User: A tryptophan stands out at the site this minibinder faces on the L-cystine-binding protein TcyJ.

The target sequence: MKLALLGRQALMGVMAVALMAGVSAKSFADEGLLKKVKDRGTLLVGLEGTYPPFSYQGDDGKLTGFEVEFAEELAKHLGVKASLKPTKWDGMLASLDSKRIDVVINQVTISDERKKKYDFSTPYTVSGIQALVKKGNESGIKTAADLKDKKVGVGLGTNYEEWLRKNVQGVDIRTYDDDPTKYQDLRVGRIDAILVDRLAALDLVKKTKDTLAVAGEPFSRQEAGVALRKDNQDLLKAVDDAIAAMQKDGTLKALSEKWFGADVTK

The starting binder, 72 residues long: MSEEERRRRVLRLLRMLIRLSSFFREVEEEVKRAKDDEEIKEIARRAAIKGPPGNFEADFLLEEVMRIMRED

Backbone model:
Amino acid sequence: MKLALLGRQALMGVMAVALMAGVSAKSFADEGLLKKVKDRGTLLVGLEGTYPPFSYQGDDGKLTGFEVEFAEELAKHLGVKASLKPTKWDGMLASLDSKRIDVVINQVTISDERKKKYDFSTPYTVSGIQALVKKGNESGIKTAADLKDKKVGVGLGTNYEEWLRKNVQGVDIRTYDDDPTKYQDLRVGRIDAILVDRLAALDLVKKTKDTLAVAGEPFSRQEAGVALRKDNQDLLKAVDDAIAAMQKDGTLKALSEKWFGADVTK
Amino acid sequence: MSEEERRRRVLRLLRMLIRLSSFFREVEEEVKRAKDDEEIKEIARRAAIKGPPGNFEADFLLEEVMRIMRED
Repeated sequence: MKLALLGRQALMGVMAVALMAGVSAKSFADEGLLKKVKDRGTLLVGLEGTYPPFSYQGDDGKLTGFEVEFAEELAKHLGVKASLKPTKWDGMLASLDSKRIDVVINQVTISDERKKKYDFSTPYTVSGIQALVKKGNESGIKTAADLKDKKVGVGLGTNYEEWLRKNVQGVDIRTYDDDPTKYQDLRVGRIDAILVDRLAALDLVKKTKDTLAVAGEPFSRQEAGVALRKDNQDLLKAVDDAIAAMQKDGTLKALSEKWFGADVTK
Repeated sequence: MSEEERRRRVLRLLRMLIRLSSFFREVEEEVKRAKDDEEIKEIARRAAIKGPPGNFEADFLLEEVMRIMRED
């Protein structure tokens, strides 16, 4: 009677194998997120809408910013429209998990811990630890080693402080409790440089017109990607292909230059 | 180093990070209530996922928590 078992296993095995082999094209395509997006005609995009220049409400109450235009261009490459869903960050990943949105486009850093729970596109922006100096001093800092013997301002207890202590010998580290004091000390020349996020540095340079400048390439590069639920490889590939197309035809660089005055896509 | 001493060092780090983002205020409260080192590590892992999107301070917190938990 062991394979009375045999009858049960053979029946189960033959039925399962026949179904998988004979109609394997069926079980995948009907459940693909890309197909659902295309059939619906919209890509549901989560973003905060409260963080200029990335996503924010303009004076007319409409969402605008780099992330908004990137999302619209991405959706266009998929043959659909972007449907922007303003969401607080603390509920954003729950919205993704519950399928209220298809993707998150919100400067989400690609990290090993996040990749345990989500899939990410290839990067669409690159940030990192950026040196910011008084305008005219930018040639003095090209590499991390150039920070030696400089007075360098960082936020107290930040990863900028930790990175600086670990990676640069002989730097005069000046710690700050608040950003306004740090920026003021740089502006008046009490310190030689500060370390901040690359994209924040570029925005600050733009807002302070002719006062400050970025110096050198970013240290400790950080990549932002489009976040997706796992197991949606059809949509993920389509998003990656769209980003690659935007890189190749210059669309992504043009968006970056419009919003940041520089190419931060690489 | 004792479990209480490790917790105290994690809480000190969190008090500094709170100046950068109010997200860490809630993480601090979770660590205060944590039963042991394993729960503190899990809190840090969740924070590294759920922390601010472009703010890598949550990844930094996780790295420092793991270092503290390994320290002799």

How do they meet?

Advisor: The structures and outcomes here all come from computational prediction, and real binding may differ. That tryptophan is target W89. The binder loop between helices 3 and 4 rests P53 against it and makes backbone hydrogen bonds to target W89, T109 and R114. Binder helix 3 covers target E113, helix 4 sets F56 against target N159 and Q222, and helix 1 touches target T158. Each trial is compared with the parent, the best design so far.

User: What does M16L/R45E/F56Y do?

Advisor: Predicted affinity is about the same, so the parent stays. Binder E45 forms a salt bridge with target K116 but puts a negative charge near target E113, where the arginine packs. Binder Y56 keeps target Q222 and loses N159, while position 16 only grazes target G157 either way. Gains and losses may cancel.

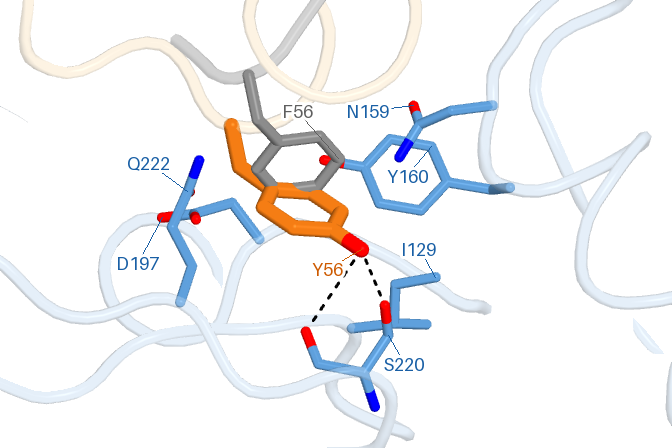
F56Y, with the old side chain gray, the new one orange, and target residues including N159 and Q222 blue. Throughout, dashed lines are the polar contacts of just the one model drawn; the text goes by what most predictions agree on, which may be fewer bonds.

User: And F56Y alone?

Advisor: Computed binding is essentially unchanged, and the substitution is not kept. The tyrosine trades target N159 for G128 and I129 and hydrogen bonds to target S220. The pose shifts, however, and the binder loop loses hydrogen bonds to target T109 and R114, which may offset the new contacts.

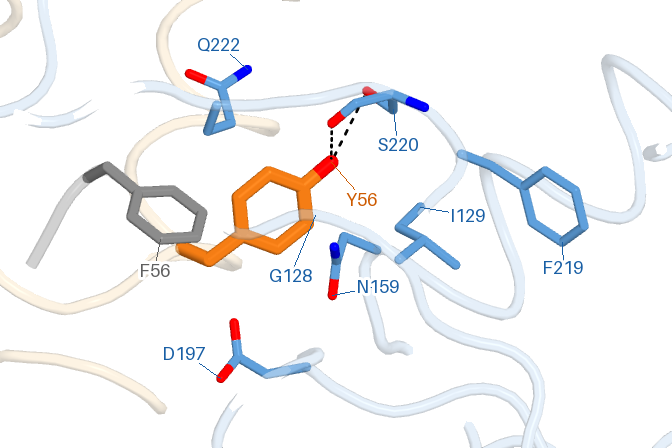
F56Y near target G128, I129 and S220, with the old binder laid onto the new pose.

User: What about K50Y/F56Y/F60Y?

Advisor: Computed binding goes up, and this becomes the parent. Binder Y50 keeps the backbone hydrogen bond to target W89, adds packing against target L93 and K117, and hydrogen bonds to the latter. Binder Y56 again reaches target S220. As the pose shifts, position 60 moves from target E162 to N159 and W163, and binder R12 pairs with target E162. Tyrosine offers both a ring and a hydroxyl, which plausibly suits these partly polar surfaces. Since F56Y alone changes little, the other substitutions probably matter, though their shares are unknown.

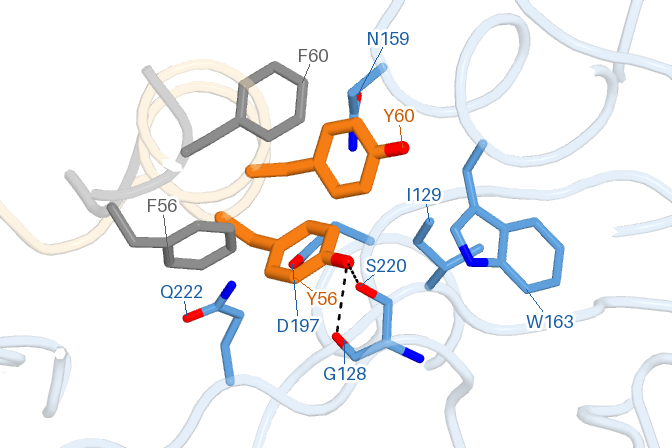
F56Y and F60Y near target I129, N159, W163 and S220, with the old binder laid onto the new pose.

User: How does G51A fare?

Advisor: Predicted affinity is higher, and the alanine is carried forward. Binder position 51 makes the same backbone hydrogen bonds to target W89 and R114, while binder Y56 gains packing on target D197. The local contacts don't explain the gain. Alanine is less flexible than glycine, so it may steady the loop.

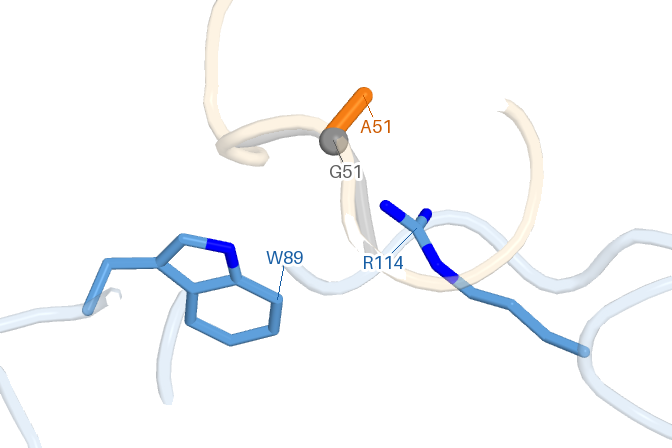
G51A beside target W89 and R114.

User: What happens with P53Y?

Advisor: Computed binding goes down sharply. The parent's proline nestles against target W89 and V108, whereas the tyrosine variant cannot be placed reliably on the target. A compact ring that restricts the backbone may fit here where a large aromatic does not. Proline stays.

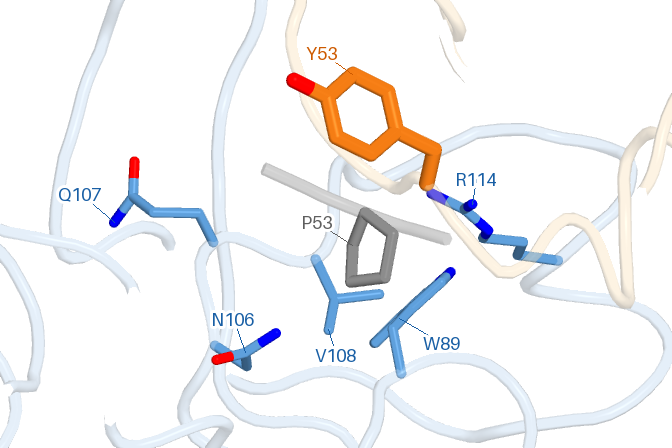
P53Y with target W89, Q107 and V108.

User: And I49T/G54D?

Advisor: The pair has lower predicted affinity and is dropped. Binder T49 retains the backbone hydrogen bond to target R114 but loses isoleucine's packing on target E113. Binder G54 hydrogen bonds through its backbone to target Y51 and Q107, whereas D54 merely brushes target E48 and Y51. Either loss could be responsible, and a new salt bridge from binder D59 to target R114 evidently doesn't compensate.

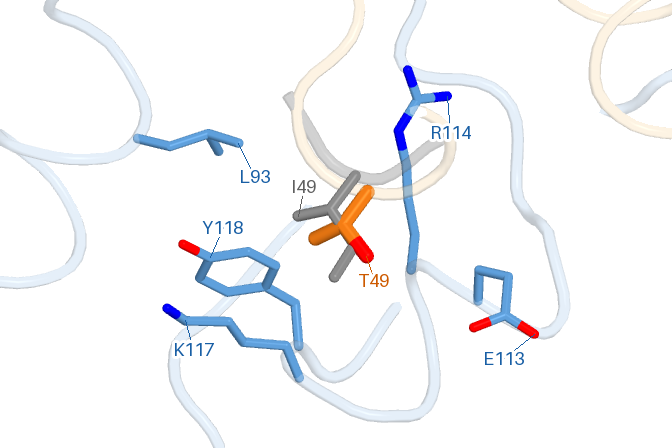
I49T near target E113, R114 and K117.

User: What does P52D give?

Advisor: Lower predicted affinity, so the parent stands. Both residues lie against target W89, and the contacts alone offer no explanation. Proline's rigidity and nonpolar ring probably suit a tryptophan neighbor better than a carboxylate, which favors being in water.

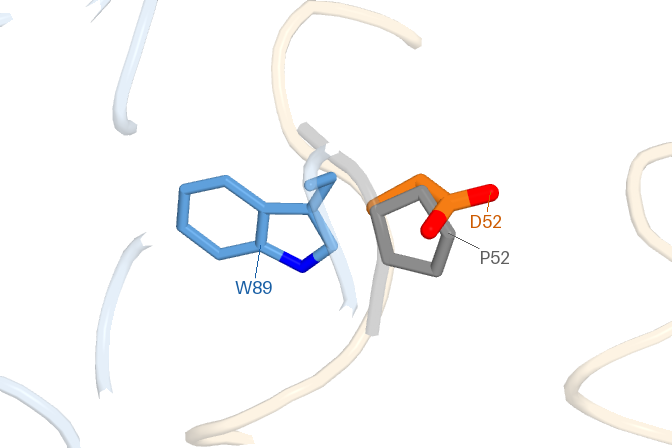
P52D next to target W89.

User: How about R12K/E64W?

Advisor: Computed binding goes down a long way, and neither is kept. Binder R12 has a salt bridge to target E162, but lysine, despite the same charge, finds no stable partner. Binder W64 packs against target K166 in place of glutamate's salt bridge. Losing both charge pairs is a likely cause, although this trial cannot separate them.

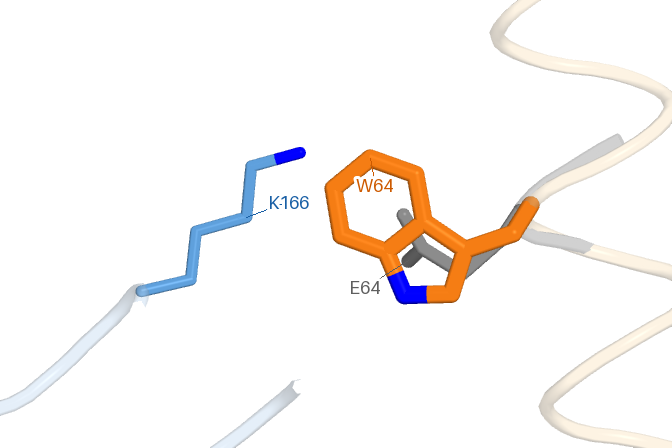
E64W beside target K166.

User: What follows from L13F?

Advisor: Predicted affinity is much lower, so leucine remains. Binder L13 hardly touches target E162, yet the variant has no dependable bound arrangement. So faint a contact doesn't account for that; perhaps the larger ring disturbs how helix 1 packs within the binder.

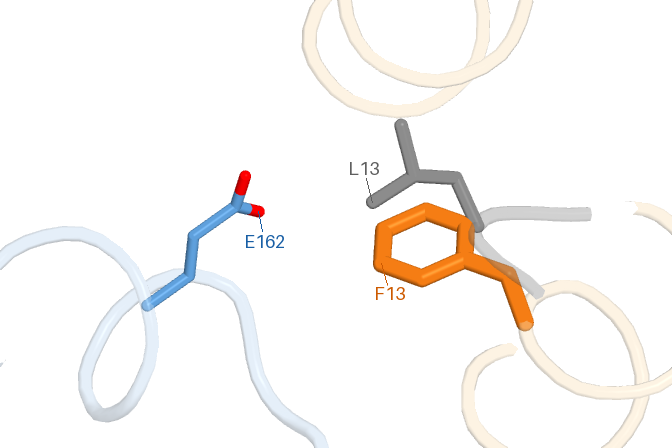
L13F near target E162.

User: And R67Q?

Advisor: Computed binding holds about level, and the parent is retained. Binder R67 sits near the similarly positive target K166, while glutamine makes no lasting contact. Removing the apparent repulsion brings no clear benefit, suggesting it costs little.

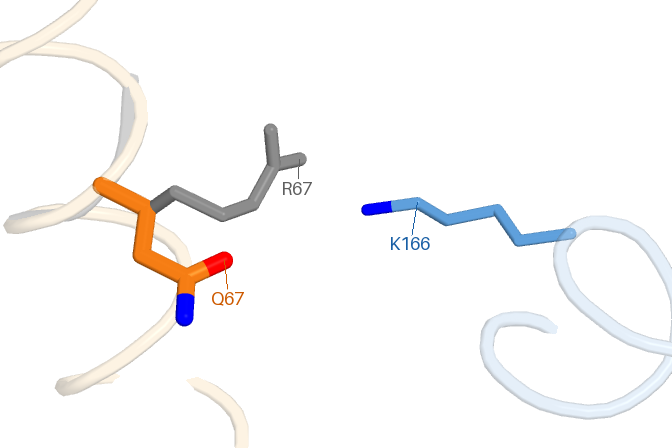
R67Q with target K166.

User: What is the effect of D59R?

Advisor: Predicted affinity is far lower, and aspartate stays. Binder D59 packs against target T109 and hydrogen bonds to it; with arginine, the binder's placement becomes uncertain. A long, positive side chain may be hard to accommodate there, particularly with target R114 nearby.

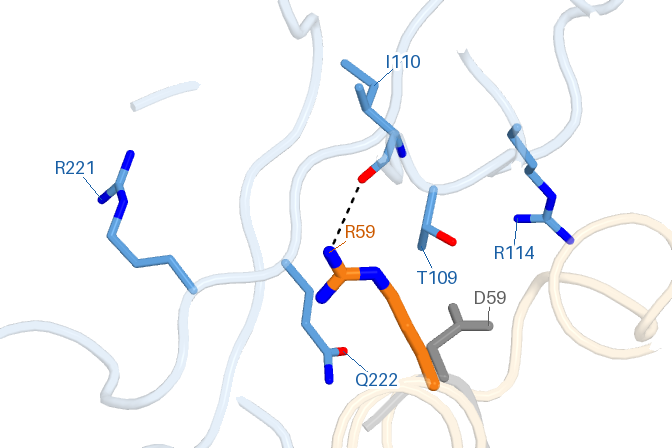
D59R among target T109, R114, R221 and Q222.

User: How does Y56F/Y60V compare?

Advisor: Computed binding goes down, so both tyrosines remain. Binder F56 still packs broadly, keeping target D197 and Q222 and exchanging S127 for G128, I129 and Y160. Binder V60 keeps only target N159, losing the tyrosine's reach to I129, W163 and S220. That points toward the small side chain at 60, though neither substitution is isolated.

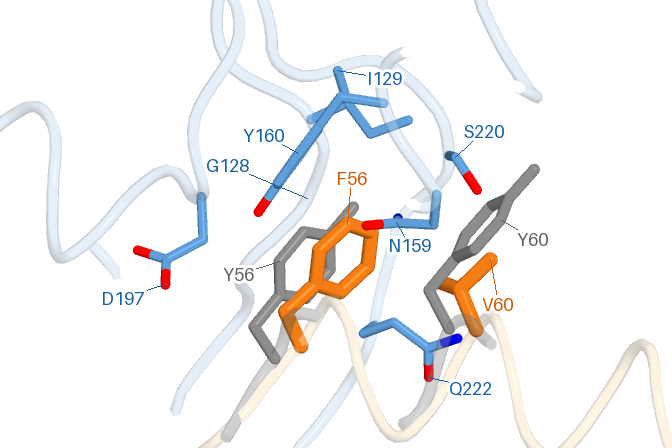
Y56F and Y60V with target I129, N159, Y160 and Q222.

User: What about R12Y/R19V/E57M?

Advisor: This trial gives much lower predicted affinity and is discarded. In the parent, binder R12 pairs with target E162, R19 skims target L156 and G157, and E57 rests on target N159 and Y160. The variant yields no trustworthy pose to compare. Removing the charge at 12 is one plausible cause, but any of the three could contribute.

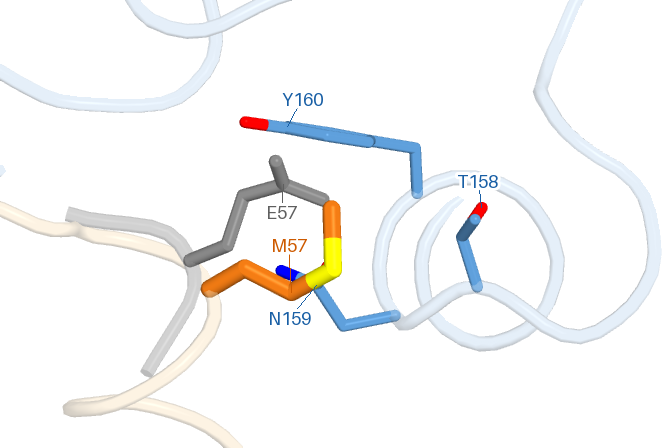
E57M near target T158, N159 and Y160.

User: And I49W/E63S?

Advisor: Computed binding goes down steeply, leaving the parent in place. Binder I49 packs against target E113 and has a backbone hydrogen bond to target R114, while binder E63 only just reaches target S111. How the variant would sit is unresolved. Tryptophan may crowd the end of helix 3, though an effect of the serine cannot be excluded.

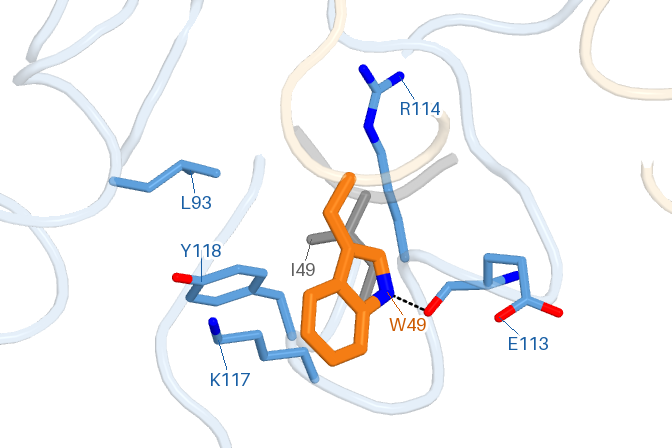
I49W among target L93, E113, R114 and K117.

User: How does Y50N/Y56E turn out?

Advisor: Predicted affinity is lower, and the parent keeps its tyrosines. Binder N50 holds the backbone hydrogen bond to target W89 but gives up the packing on target L93 and the hydrogen bond to target K117, presumably because it is too short. Binder E56 still lies against target S127 and Q222 and hydrogen bonds to both, but it brings a negative charge close to target D197, where the ring packs. The lost contacts, the repulsion or both may explain the drop.

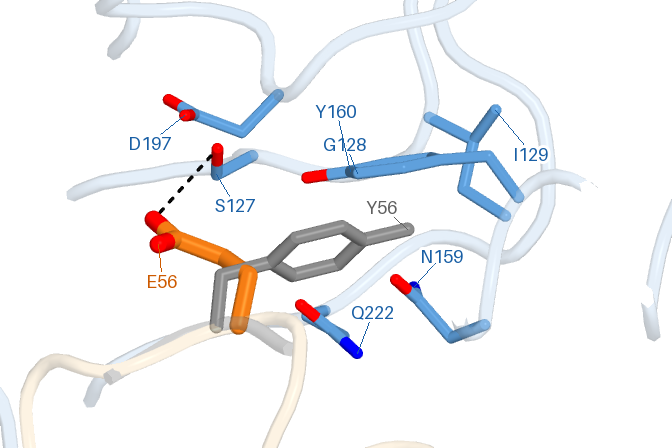
Y56E near target S127, D197 and Q222.

User: What does R45E/E57P do?

Advisor: Computed binding goes up, making this the new parent. Binder R45 packs on target E113 but is close to the positive target K116; glutamate turns that like-charge encounter into a salt bridge. Binder P57 keeps target Y160 and lets go of N159, and proline may help fix the start of helix 4. Elsewhere, binder P53 gains packing on target Q107, Y56 a hydrogen bond to target S220, and R70 a salt bridge to target E113. R45E also appears in the first trial, which brings no gain, so the credit belongs to this pair in this background.

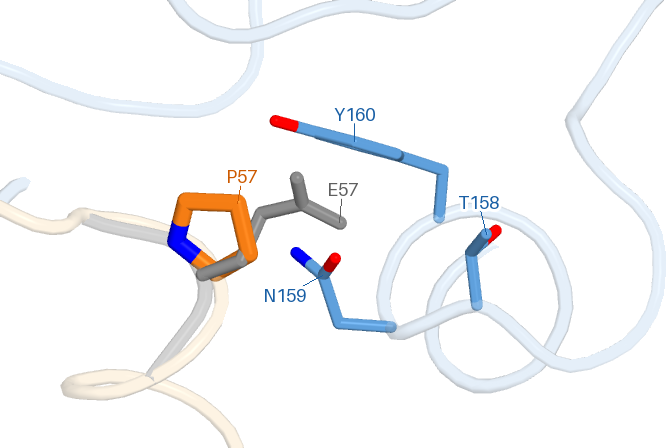
E57P near target T158, N159 and Y160.

User: And R12I/I49V/D59S?

Advisor: The three together give far lower predicted affinity, and none is kept. Binder I12 cannot form arginine's salt bridge with target E162, and binder S59 only skims target T109, where aspartate makes a hydrogen bond. Binder V49 preserves isoleucine's contacts and adds target K117. Elsewhere, binder P53 loses its packing on target Q107, and binder Y56 on target G128 and I129. The missing polar contacts at 12 and 59 are the likelier causes, though the trial doesn't separate the substitutions.

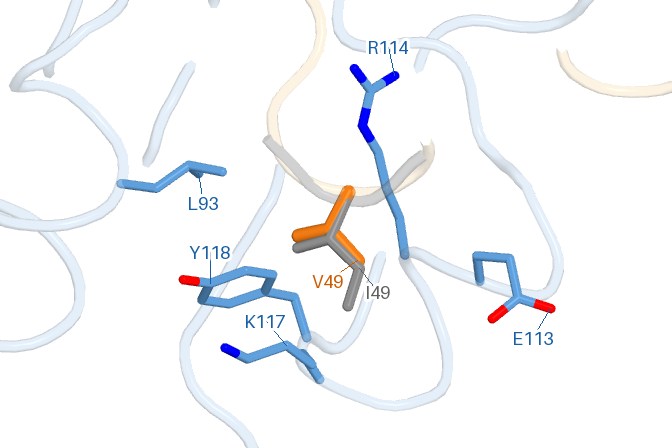
I49V with target E113, R114 and K117.

User: What happens with E45W?

Advisor: Computed binding goes down by a wide margin, so glutamate stays. The tryptophan rests against target E113, but the salt bridge to target K116 is gone. Farther away, binder Y56 loses contact with target D197, and binder P57 with target Y160. In this parent the charge pair seems worth more than the added packing, and the bulky ring may also nudge helix 4 out of place.

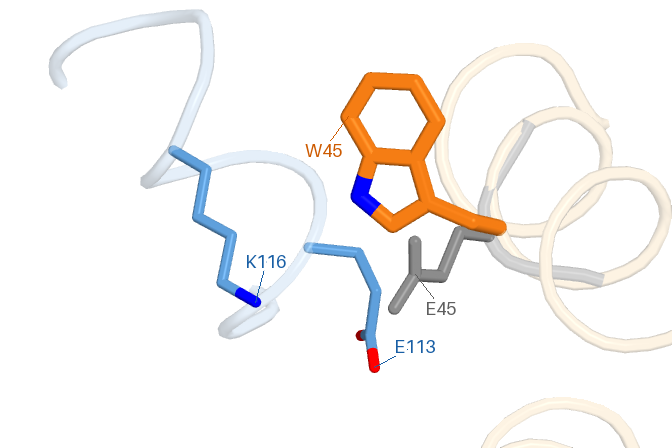
E45W beside target E113 and K116.

User: Which design comes out best overall?

Advisor: The parent produced by R45E/E57P, whose predicted affinity is far higher than the starting binder's and whose interface is modelled with confidence. Relative to the start, it carries R45E/K50Y/G51A/F56Y/E57P/F60Y.

Its sequence: MSEEERRRRVLRLLRMLIRLSSFFREVEEEVKRAKDDEEIKEIAERAAIYAPPGNYPADYLLEEVMRIMRED

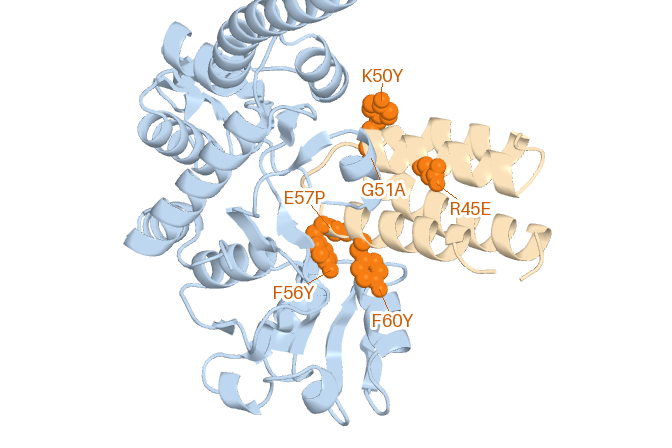
The whole final complex, with the target pale blue, the binder pale orange, and the side chains that differ from the start as orange spheres.

User: So what does this target want from a binder?

Advisor: The predictions favor a compact, probably rigid loop against target W89. Single substitutions support alanine over glycine at binder position 51, proline over aspartate at 52, and proline over tyrosine at 53. Binder G54 adds backbone hydrogen bonds to target Y51 and Q107.

On either side of that loop they favor tyrosines: binder Y50 against target L93 and K117, Y56 among target I129, D197, S220 and Q222, and Y60 against target N159 and W163. A medium-sized nonpolar side chain at 49 and proline at 57 complete the packing. These preferences rest mostly on combined substitutions, so each is less certain individually.

Around the edge, they favor matched polar partners: binder R12 with target E162, binder E45 with target K116, binder E64 with target K166, and binder D59 with target T109.

They argue against large aromatics at binder positions 13, 45 and 53 and against arginine at 59. More tentatively, they disfavor tryptophan at 49, short side chains at 50 and 60, negative charges at 54 and 56, and replacing the arginine at 12.